Reshaping a nanobody against a nucleotidyltransferase domain

The target is a protein from Halobacteroidaceae that contains a polymerase beta nucleotidyltransferase domain, and the sequence used here may cover just one domain of it. The binding site spans strands, a helix and nearby loops, mixing hydrophobic side chains with charged ones.

The target sequence: MNLNIYNEKIKDICEKEGIELMGVFGSVARGEEKDNSDIDIIIKYKKSDKSLFDLIRLENELTKLFGRKVDLLTDNSISPYIIDNVEKDLKLLYS

The starting binder, a nanobody of 113 residues: DVQLVESGGGLVQPGGSLRLSCAASESTVSEHIMAWYRQGPGEQRELVAVIFTSGITFYADSVKGRFTISRDNAKNMVYLLMSNLRPEDTAVYYCNRINGGPWGQGTQVTVSS

Predicted complex (target, then binder):
């Protein structure tokens, strides 16, 4: 799946939502996704004033944009158990 | 205003190693995603390495396996260990927080026989 076709829309969303970095990891980042694979996204907000509702809204907006379910994670809340998996696959979409 | 002071550059032969340092003023390294960038002659500044607040790292394909970014939050420092250097690594290297500014002066790395 080539997420680069969304670069301008991703930029617009990140600027609107105050996101300083967005990346993709997992099977989509590796090019190993199946037709119904989720898209794993990590972000960092510029400011720490975002609520859970802000995250859910963003996750839904990205799901609509990509046409697939997005699983959204933040840098500040990543489980230590998945750090290596994220690091292994990570590609940047906005930075 | 955050000030960034890069150091540790120099002239090395291909295959050599250098360790770059970045001292950040005012802001803590622990609170921001930090990155190294480089700008070669006549080129645009490009992202080289990123270190997240969680400790996750990212590298450009051209340096993956050869460069290591790290940080020392207590000293407010970021480092770039460069190994197996190639002539195409010749550039001025800058550190910054991701999507940040202003830029420091950078540190020159020249890889030449």
């Amino acid at each position: 799946m080539n997420l680069n076709i969304y670069n301008e829309k991703i930029k617009d969303i990140c600027e609107k939502e105050g996101i300083e970095l967005m990346g993709v990891f997992g099977s989509v980042a590796r090019g190993e996704e199946k037709d119904n694979s989720d898209i794993d996204i990590i972000i960092k907000y510029k400011k720490s004033d975002k609520s859970l509702f802000d995250l859910i809204r963003l996750e839904n907006e990205l799901t609509k944009l990509f046409g697939r379910k997005v699983d959204l994670l933040t840098d500040n809340s990543i489980s230590p158990y998945i750090i290596d998996n994220v690091e292994k696959d990570l590609k940047l979409l906005y930075s | 205003d955050v000030q960034l002071v890069e150091s540790g550059g120099g002239l090395v032969q291909p295959g050599g190693s250098l360790r770059l340092s970045c001292a950040a003023s005012e802001s803590t390294v622990s609170e921001h995603i930090m990155a190294w960038y480089r700008q070669g002659p006549g080129e645009q500044r490009e992202l080289v390495a990123v270190i997240f607040t969680s400790g996750i790292t990212f590298y450009a394909d051209s340096v993956k396996g050869r460069f290591t970014i790290s940080r020392d939050n207590a000293k407010n420092m970021v480092y770039l260990l460069m190994s197996n250097l190639r002539p195409e690594d010749t550039a001025v290297y800058y550190c910054n927080r991701i999507n940040g500014g202003p830029w420091g002066q950078g540190t020159q790395v020249t890889v030449s026989s």

Residues are numbered sequentially along each chain, not by an antibody scheme. All structures and binding effects here are computed predictions, and none has been measured.

The nanobody starts out using all three of its binding loops. In CDR1, I33 rests against the target's L21 and K44. In CDR2, F52, I56 and F58 cover a largely hydrophobic surface, while T53 and S54 hydrogen bond to the target's D75, and T57 to its E87. In CDR3, I98 and N99 lie near the target's E20 and S95. Each step makes one or more replacements in the parent sequence, meaning the best design so far, and is judged against it.

What does T53P do in CDR2? By the model, it makes the nanobody much less likely to bind. The threonine hydrogen bonds to the target's D75 through its backbone and side chain, whereas the proline variant has no reliable docked structure. Proline lacks both a backbone NH and a hydroxyl, which may be costly in this particular sequence. The parent stays.

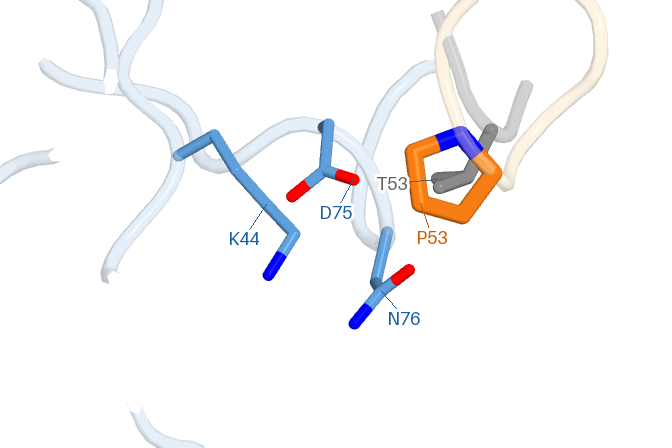
T53P beside the target's K44, D75 and N76, with the old side chain in gray, the new one in orange and target residues in blue. The close-ups each come from a single predicted structure, whose polar contacts are dashed; only those that persist from model to model count as bonds in the text.

How does the CDR2 pair V50R/F52Y fare? Predicted binding becomes far less likely, and the pair is dropped. The binder's V50 only grazes the target's L21 and L92, while F52 sits against L21, I42, D75 and L90. The variant cannot be placed with confidence. Adding a charge and a hydroxyl to this greasy area may be the trouble, though their effects cannot be separated.

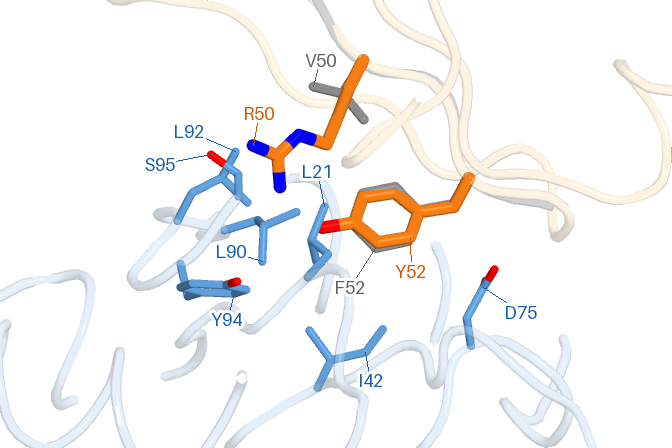
V50R/F52Y laid onto the earlier design's pose, near the target's L21, I42, D75, L90 and L92.

What about T57R, further along CDR2? The model finds this variant more likely to bind. Threonine offers hydrogen bonds to the target's E87. Arginine keeps the backbone bond, lies against the glutamate and forms a salt bridge with it. That blend of packing and polar contact plausibly outweighs a lost hydrogen bond from the binder's N99 to the backbone of the target's S95. T57R joins the parent sequence.

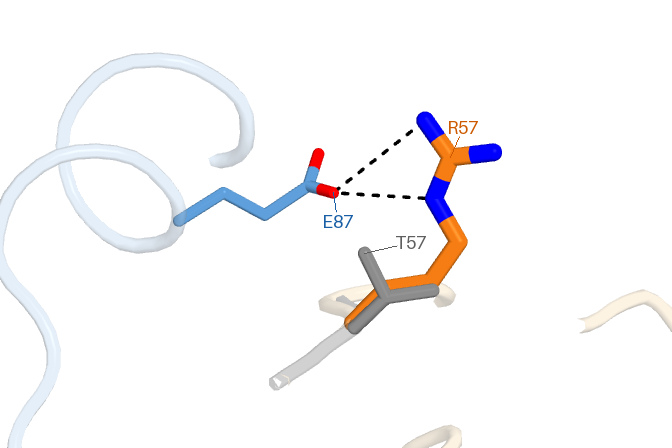
T57R next to the target's E87.

What happens with I33N in CDR1? The nanobody is much less likely to bind, by the model. Isoleucine lies against the target's L21 and K44, and with asparagine no trustworthy pose emerges. A polar amide is probably a poor partner for a leucine and the hydrocarbon stem of a lysine, so I33 stays.

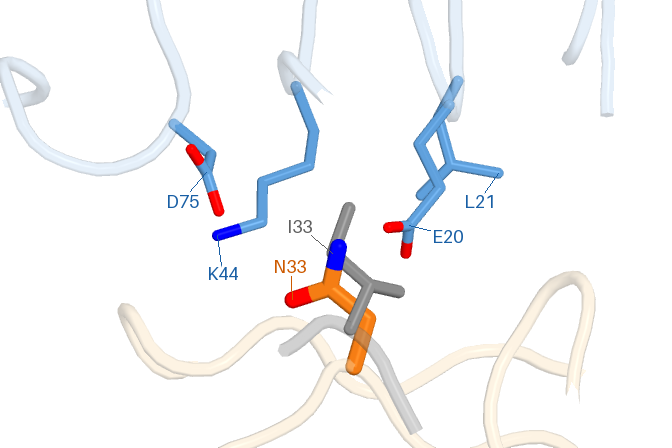
I33N with the target's E20, L21, K44 and D75.

How does CDR2 respond to S54T/I56V/F58T? The predicted chance of binding falls steeply, and none of these is kept. In the parent, S54 hydrogen bonds to the target's D75, I56 covers I83, V86 and E87, and F58 covers L90 and L92. The variant's position is uncertain. Shrinking two hydrophobic side chains could leave this surface poorly filled, but the branch added at 54 may also contribute.

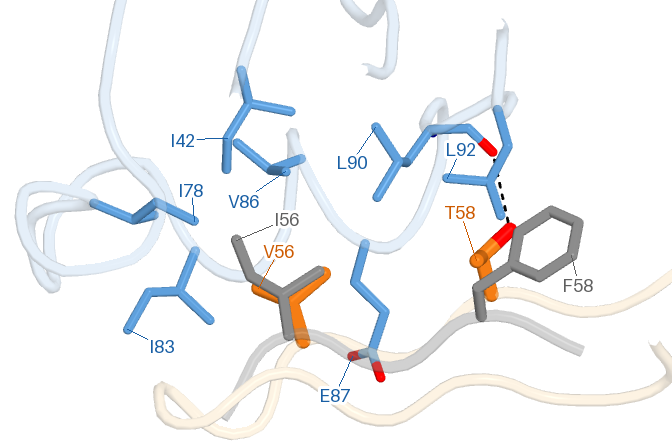
I56V and F58T near the target's I83, V86, E87, L90 and L92.

What comes of S54R/I98T, in CDR2 and CDR3? This pair is less likely to bind in the model and is set aside. Arginine gives up serine's bonds to the target's D75 and reaches N76, bonding to its backbone. Threonine at 98 keeps the target's L21 and hydrogen bonds to E20, but loses S95. The binder's T53 also loses its backbone bond to D75, and its N99 swaps a hydrogen bond to E20 for packing. The weakened hold on D75 is one plausible cause.

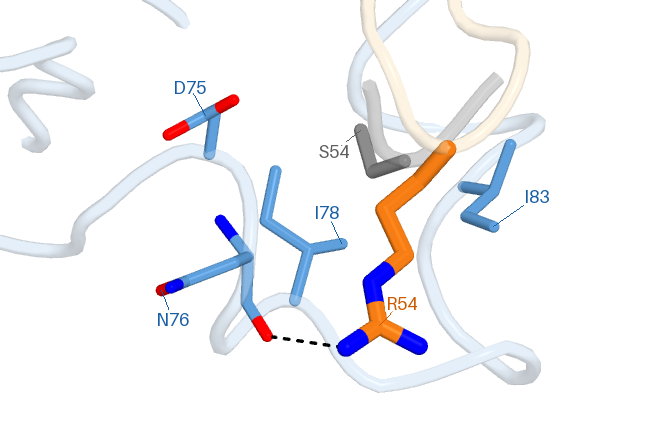
S54R among the target's D75, N76, I78 and I83.

What is the effect of R57V in CDR2? It leaves the nanobody less likely to bind, according to the model. Valine retains the backbone hydrogen bond and still touches the target's E87, but the salt bridge is gone. This suggests that packing alone is not enough and that a polar interaction from the side chain matters. Arginine remains.

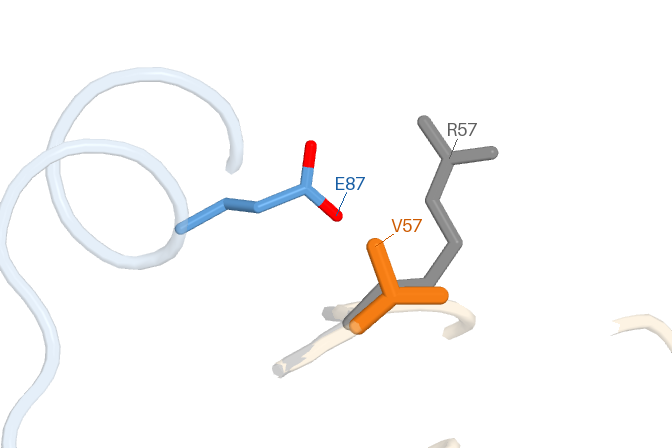
R57V beside the target's E87.

Where does T53F/F58Y take CDR2? The model rates it less likely to bind than the parent, which stands. Phenylalanine at 53 keeps the backbone bond to the target's D75 and leans on N76, but loses the side-chain bond. Tyrosine at 58 covers the target's L90 and L92 as phenylalanine does. The visible change is at 53, although a cost from tyrosine's hydroxyl cannot be excluded.

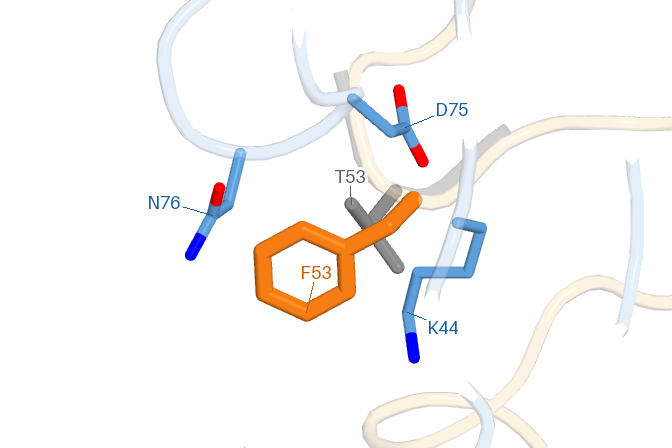
T53F with the target's K44, D75 and N76.

And T53R, in the same loop? Binding is far less likely by the model, so threonine stays. Its hydrogen bonds to the target's D75 give way to a complex too uncertain to interpret. Arginine might seem a natural partner for aspartate, but it may be too long for this spot, and the target's positive K44 is close by.

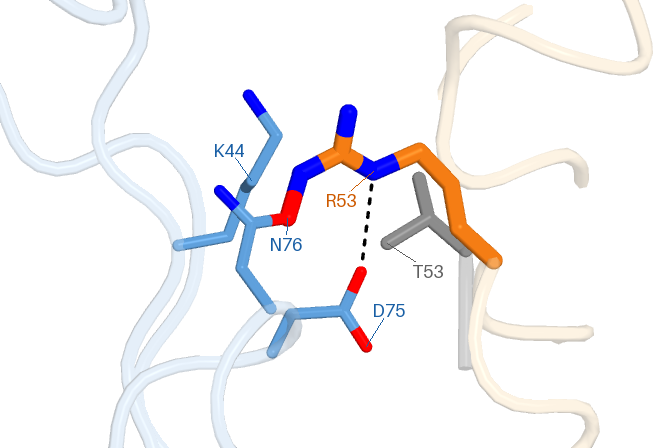
T53R near the target's K44, D75 and N76.

How does I33T play out in CDR1? The variant is predicted to be less likely to bind and is not kept. Threonine holds on to the target's L21 and adds a hydrogen bond to E20, but loses isoleucine's contact with K44. The binder's F52 also slips off I42, and its I98 off S95. Together with asparagine's larger drop, this suggests a preference for a nonpolar side chain at 33.

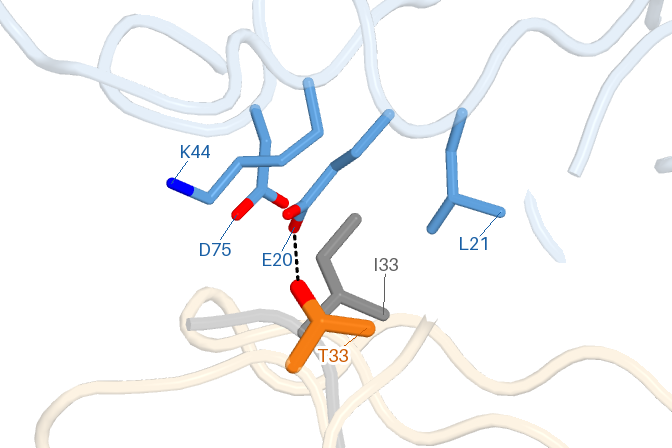
I33T alongside the target's E20, L21, K44 and D75.

What follows from E31V/R57I, in CDR1 and CDR2? The modelled likelihood of binding goes down, and the parent is retained. Position 31 only brushes the target's K44 with either residue. Isoleucine at 57 hardly reaches the target's E87, losing the salt bridge and the backbone bond. That echoes R57V, though E31V is not tested alone.

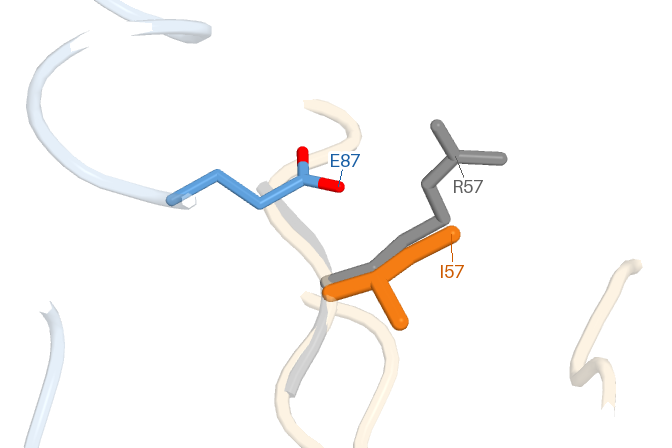
R57I next to the target's E87.

What does the model make of F52R/G55A in CDR2? It finds the pair much less likely to bind, and both are discarded. The binder's F52 normally nestles among the target's L21, I42, D75 and L90, while G55 skims E87. No dependable pose remains. Burying a charge at 52 could be responsible, as could restricting the loop by replacing its glycine.

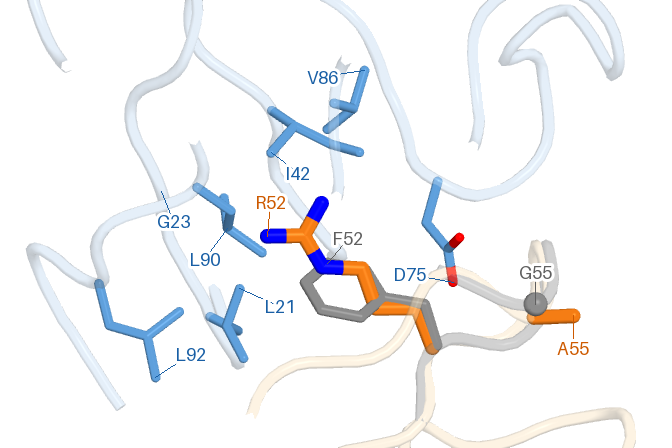
F52R/G55A laid onto the earlier design's pose, near the target's L21, I42, D75, V86 and L90.

How much difference does I56M make in CDR2? A large one: the nanobody is far less likely to bind, by the model. Methionine keeps isoleucine's contacts with the target's I83, V86 and E87 and adds I78, and the binder's I33 now touches D75. However, its S54 loses its hydrogen bonds to D75 and its F52 leaves I42. The longer side chain seems to gain packing by displacing the loop, so I56 stays.

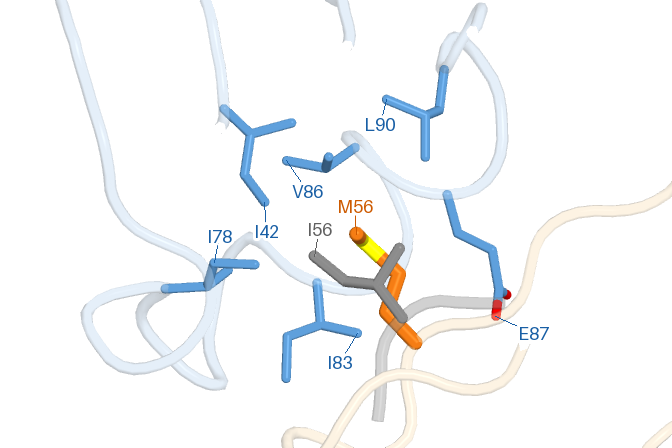
I56M among the target's I78, I83, V86, E87 and L90.

What changes with R57H in CDR2? The variant is about as likely to bind as the parent in the model. Histidine keeps the backbone bond and the packing on the target's E87, with a side-chain hydrogen bond in place of the salt bridge. The binder's N99 also regains its bond to the backbone of S95. A salt bridge therefore appears optional if the side chain both packs and bonds. With no gain, arginine is kept.

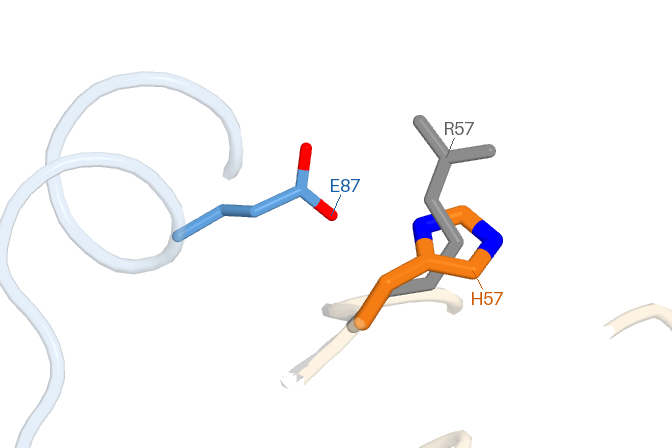
R57H beside the target's E87.

What is the result of S54A/G55R/I56V in CDR2? By the model, binding becomes much less likely, and the parent holds. The variant has no convincing placement. Alanine removes the hydroxyl that bonds to the target's D75, arginine replaces a glycine at the edge of E87, and valine offers less to I83 and V86. Any of these could contribute.

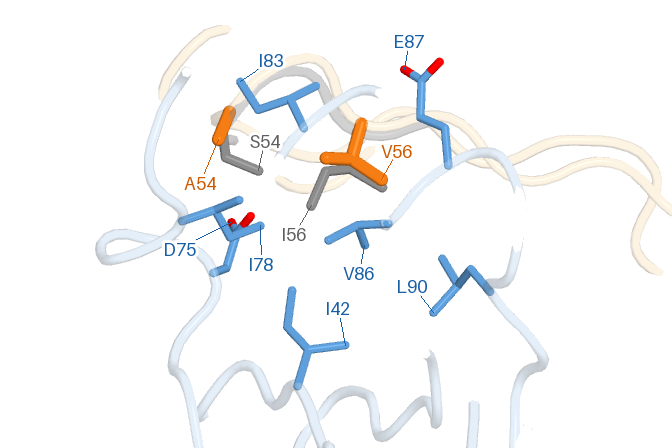
S54A and I56V near the target's D75, I83, V86 and E87.

How does F52K do in CDR2? It is far less likely to bind, the model says, and is dropped. The ring that contacts the target's L21, I42, D75 and L90 is gone, and no clear pose forms. Because this replacement comes alone, it gives firmer grounds to infer that a charge suits this mostly hydrophobic spot poorly, even with an aspartate nearby.

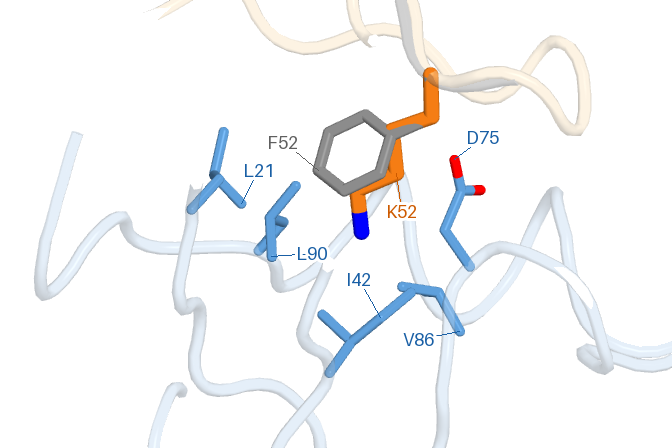
F52K laid onto the earlier design's pose, with the target's L21, I42, D75, V86 and L90.

What happens when CDR2 takes V50M/T53S/G55I? The predicted chance of binding drops sharply, so none is carried forward. Methionine turns a faint contact with the target's L21 into packing on L21 and L92, and isoleucine at 55 reaches I83. Elsewhere the binder's I33 meets E20, its F52 meets L92, and its D61 forms a salt bridge with K91. Yet serine at 53 merely touches the target's D75, the binder's S54 stops bonding to it, and F52 leaves it. As with I56M, added contacts apparently cannot make up for losing that anchor.

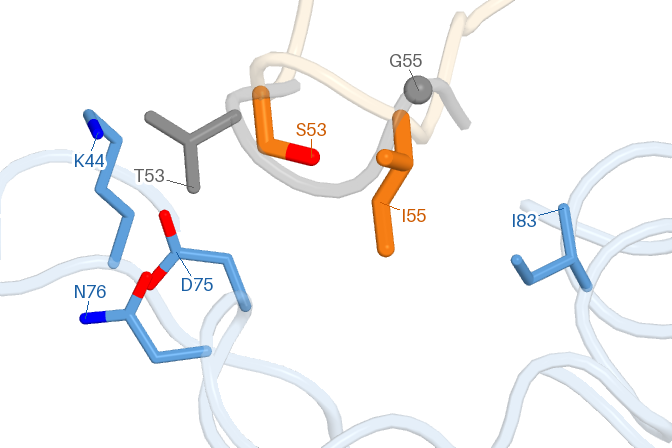
T53S and G55I near the target's K44, D75, N76 and I83.

What about I33V/F52L, across CDR1 and CDR2? This pair is more likely to bind, by the model. Valine keeps the target's L21 and K44 and gains packing and a backbone hydrogen bond with E20. Leucine keeps L21 and D75 while giving up I42 and L90. Smaller side chains that stay nonpolar may let CDR1 settle closer, though neither can be credited alone. Both enter the parent sequence.

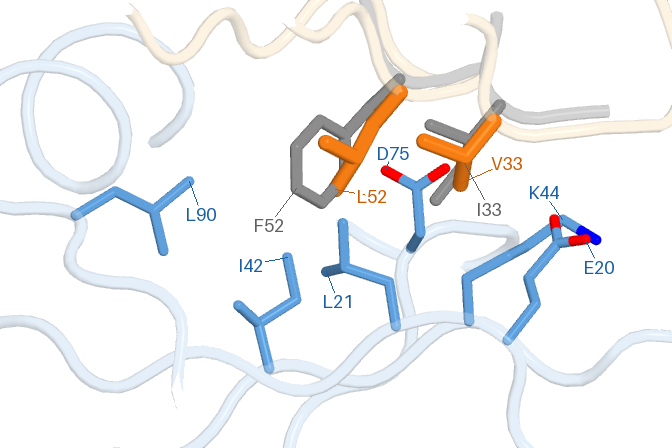
I33V/F52L with the target's E20, L21, I42, K44, D75 and L90.

What does T28I/T53P/N99K do, with a replacement in each loop? The model judges it more likely to bind, and all three are kept. Position 28 has no lasting target contact before or after. Proline keeps the packing on the target's K44 that T53 has in this parent, but loses the bonds to D75, which the binder's S54 still holds. Lysine at 99 keeps its packing and backbone bond with the target's S95 and adds Y94, while both it and the binder's I98 let go of E20. The contacts do not explain why proline is tolerated now after its poor showing in the first step. The changed surroundings may matter, and the gain cannot be assigned to one replacement.

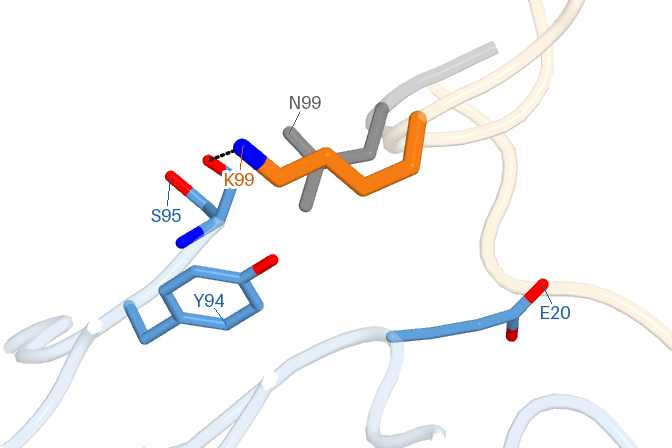
N99K near the target's E20, Y94 and S95.

That variant is the best design overall. It carries T28I/I33V/F52L/T53P/T57R/N99K and is predicted, with a confident interface, to be much more likely to bind than the starting nanobody.

The final sequence: DVQLVESGGGLVQPGGSLRLSCAASESIVSEHVMAWYRQGPGEQRELVAVILPSGIRFYADSVKGRFTISRDNAKNMVYLLMSNLRPEDTAVYYCNRIKGGPWGQGTQVTVSS

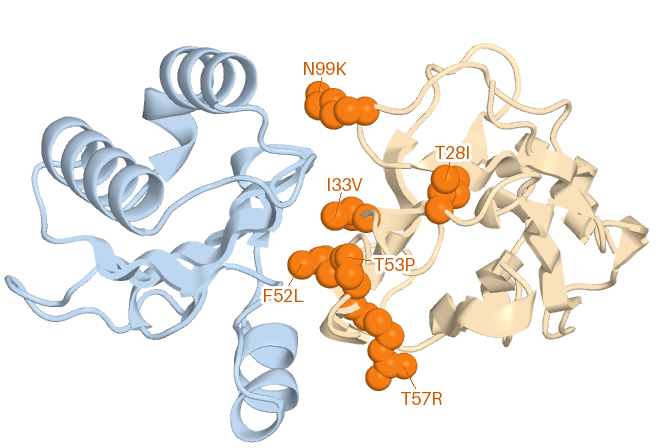
The whole final complex, with the target in pale blue, the binder in pale orange and side chains that differ from the start as orange spheres.

For this target, the predictions favor a nonpolar center with well-placed polar contacts to its acidic residues. On the binder, that means serine at 54 bonding to the target's D75, and arginine or histidine at 57 packing and bonding with E87. They favor nonpolar residues at 33 and 52 over the target's L21, best as the valine and leucine pair, with I56 on I83 and V86 and F58 on L90 and L92. Around the edge, the best design uses E31 and P53 at the target's K44, H32 and V33 at E20, and I98 and K99 at the end of the target chain, around Y94 and S95.

The predictions disfavor polar residues at binder position 33, positive charge at 52, arginine at 53 and purely hydrophobic side chains at 57. Proline at 53 depends on context, and glycine at 55 is safest left alone, although it is only ever replaced alongside other residues. Above all, they argue against gaining extra contacts at the expense of the hydrogen bonds between the binder's S54 and the target's D75.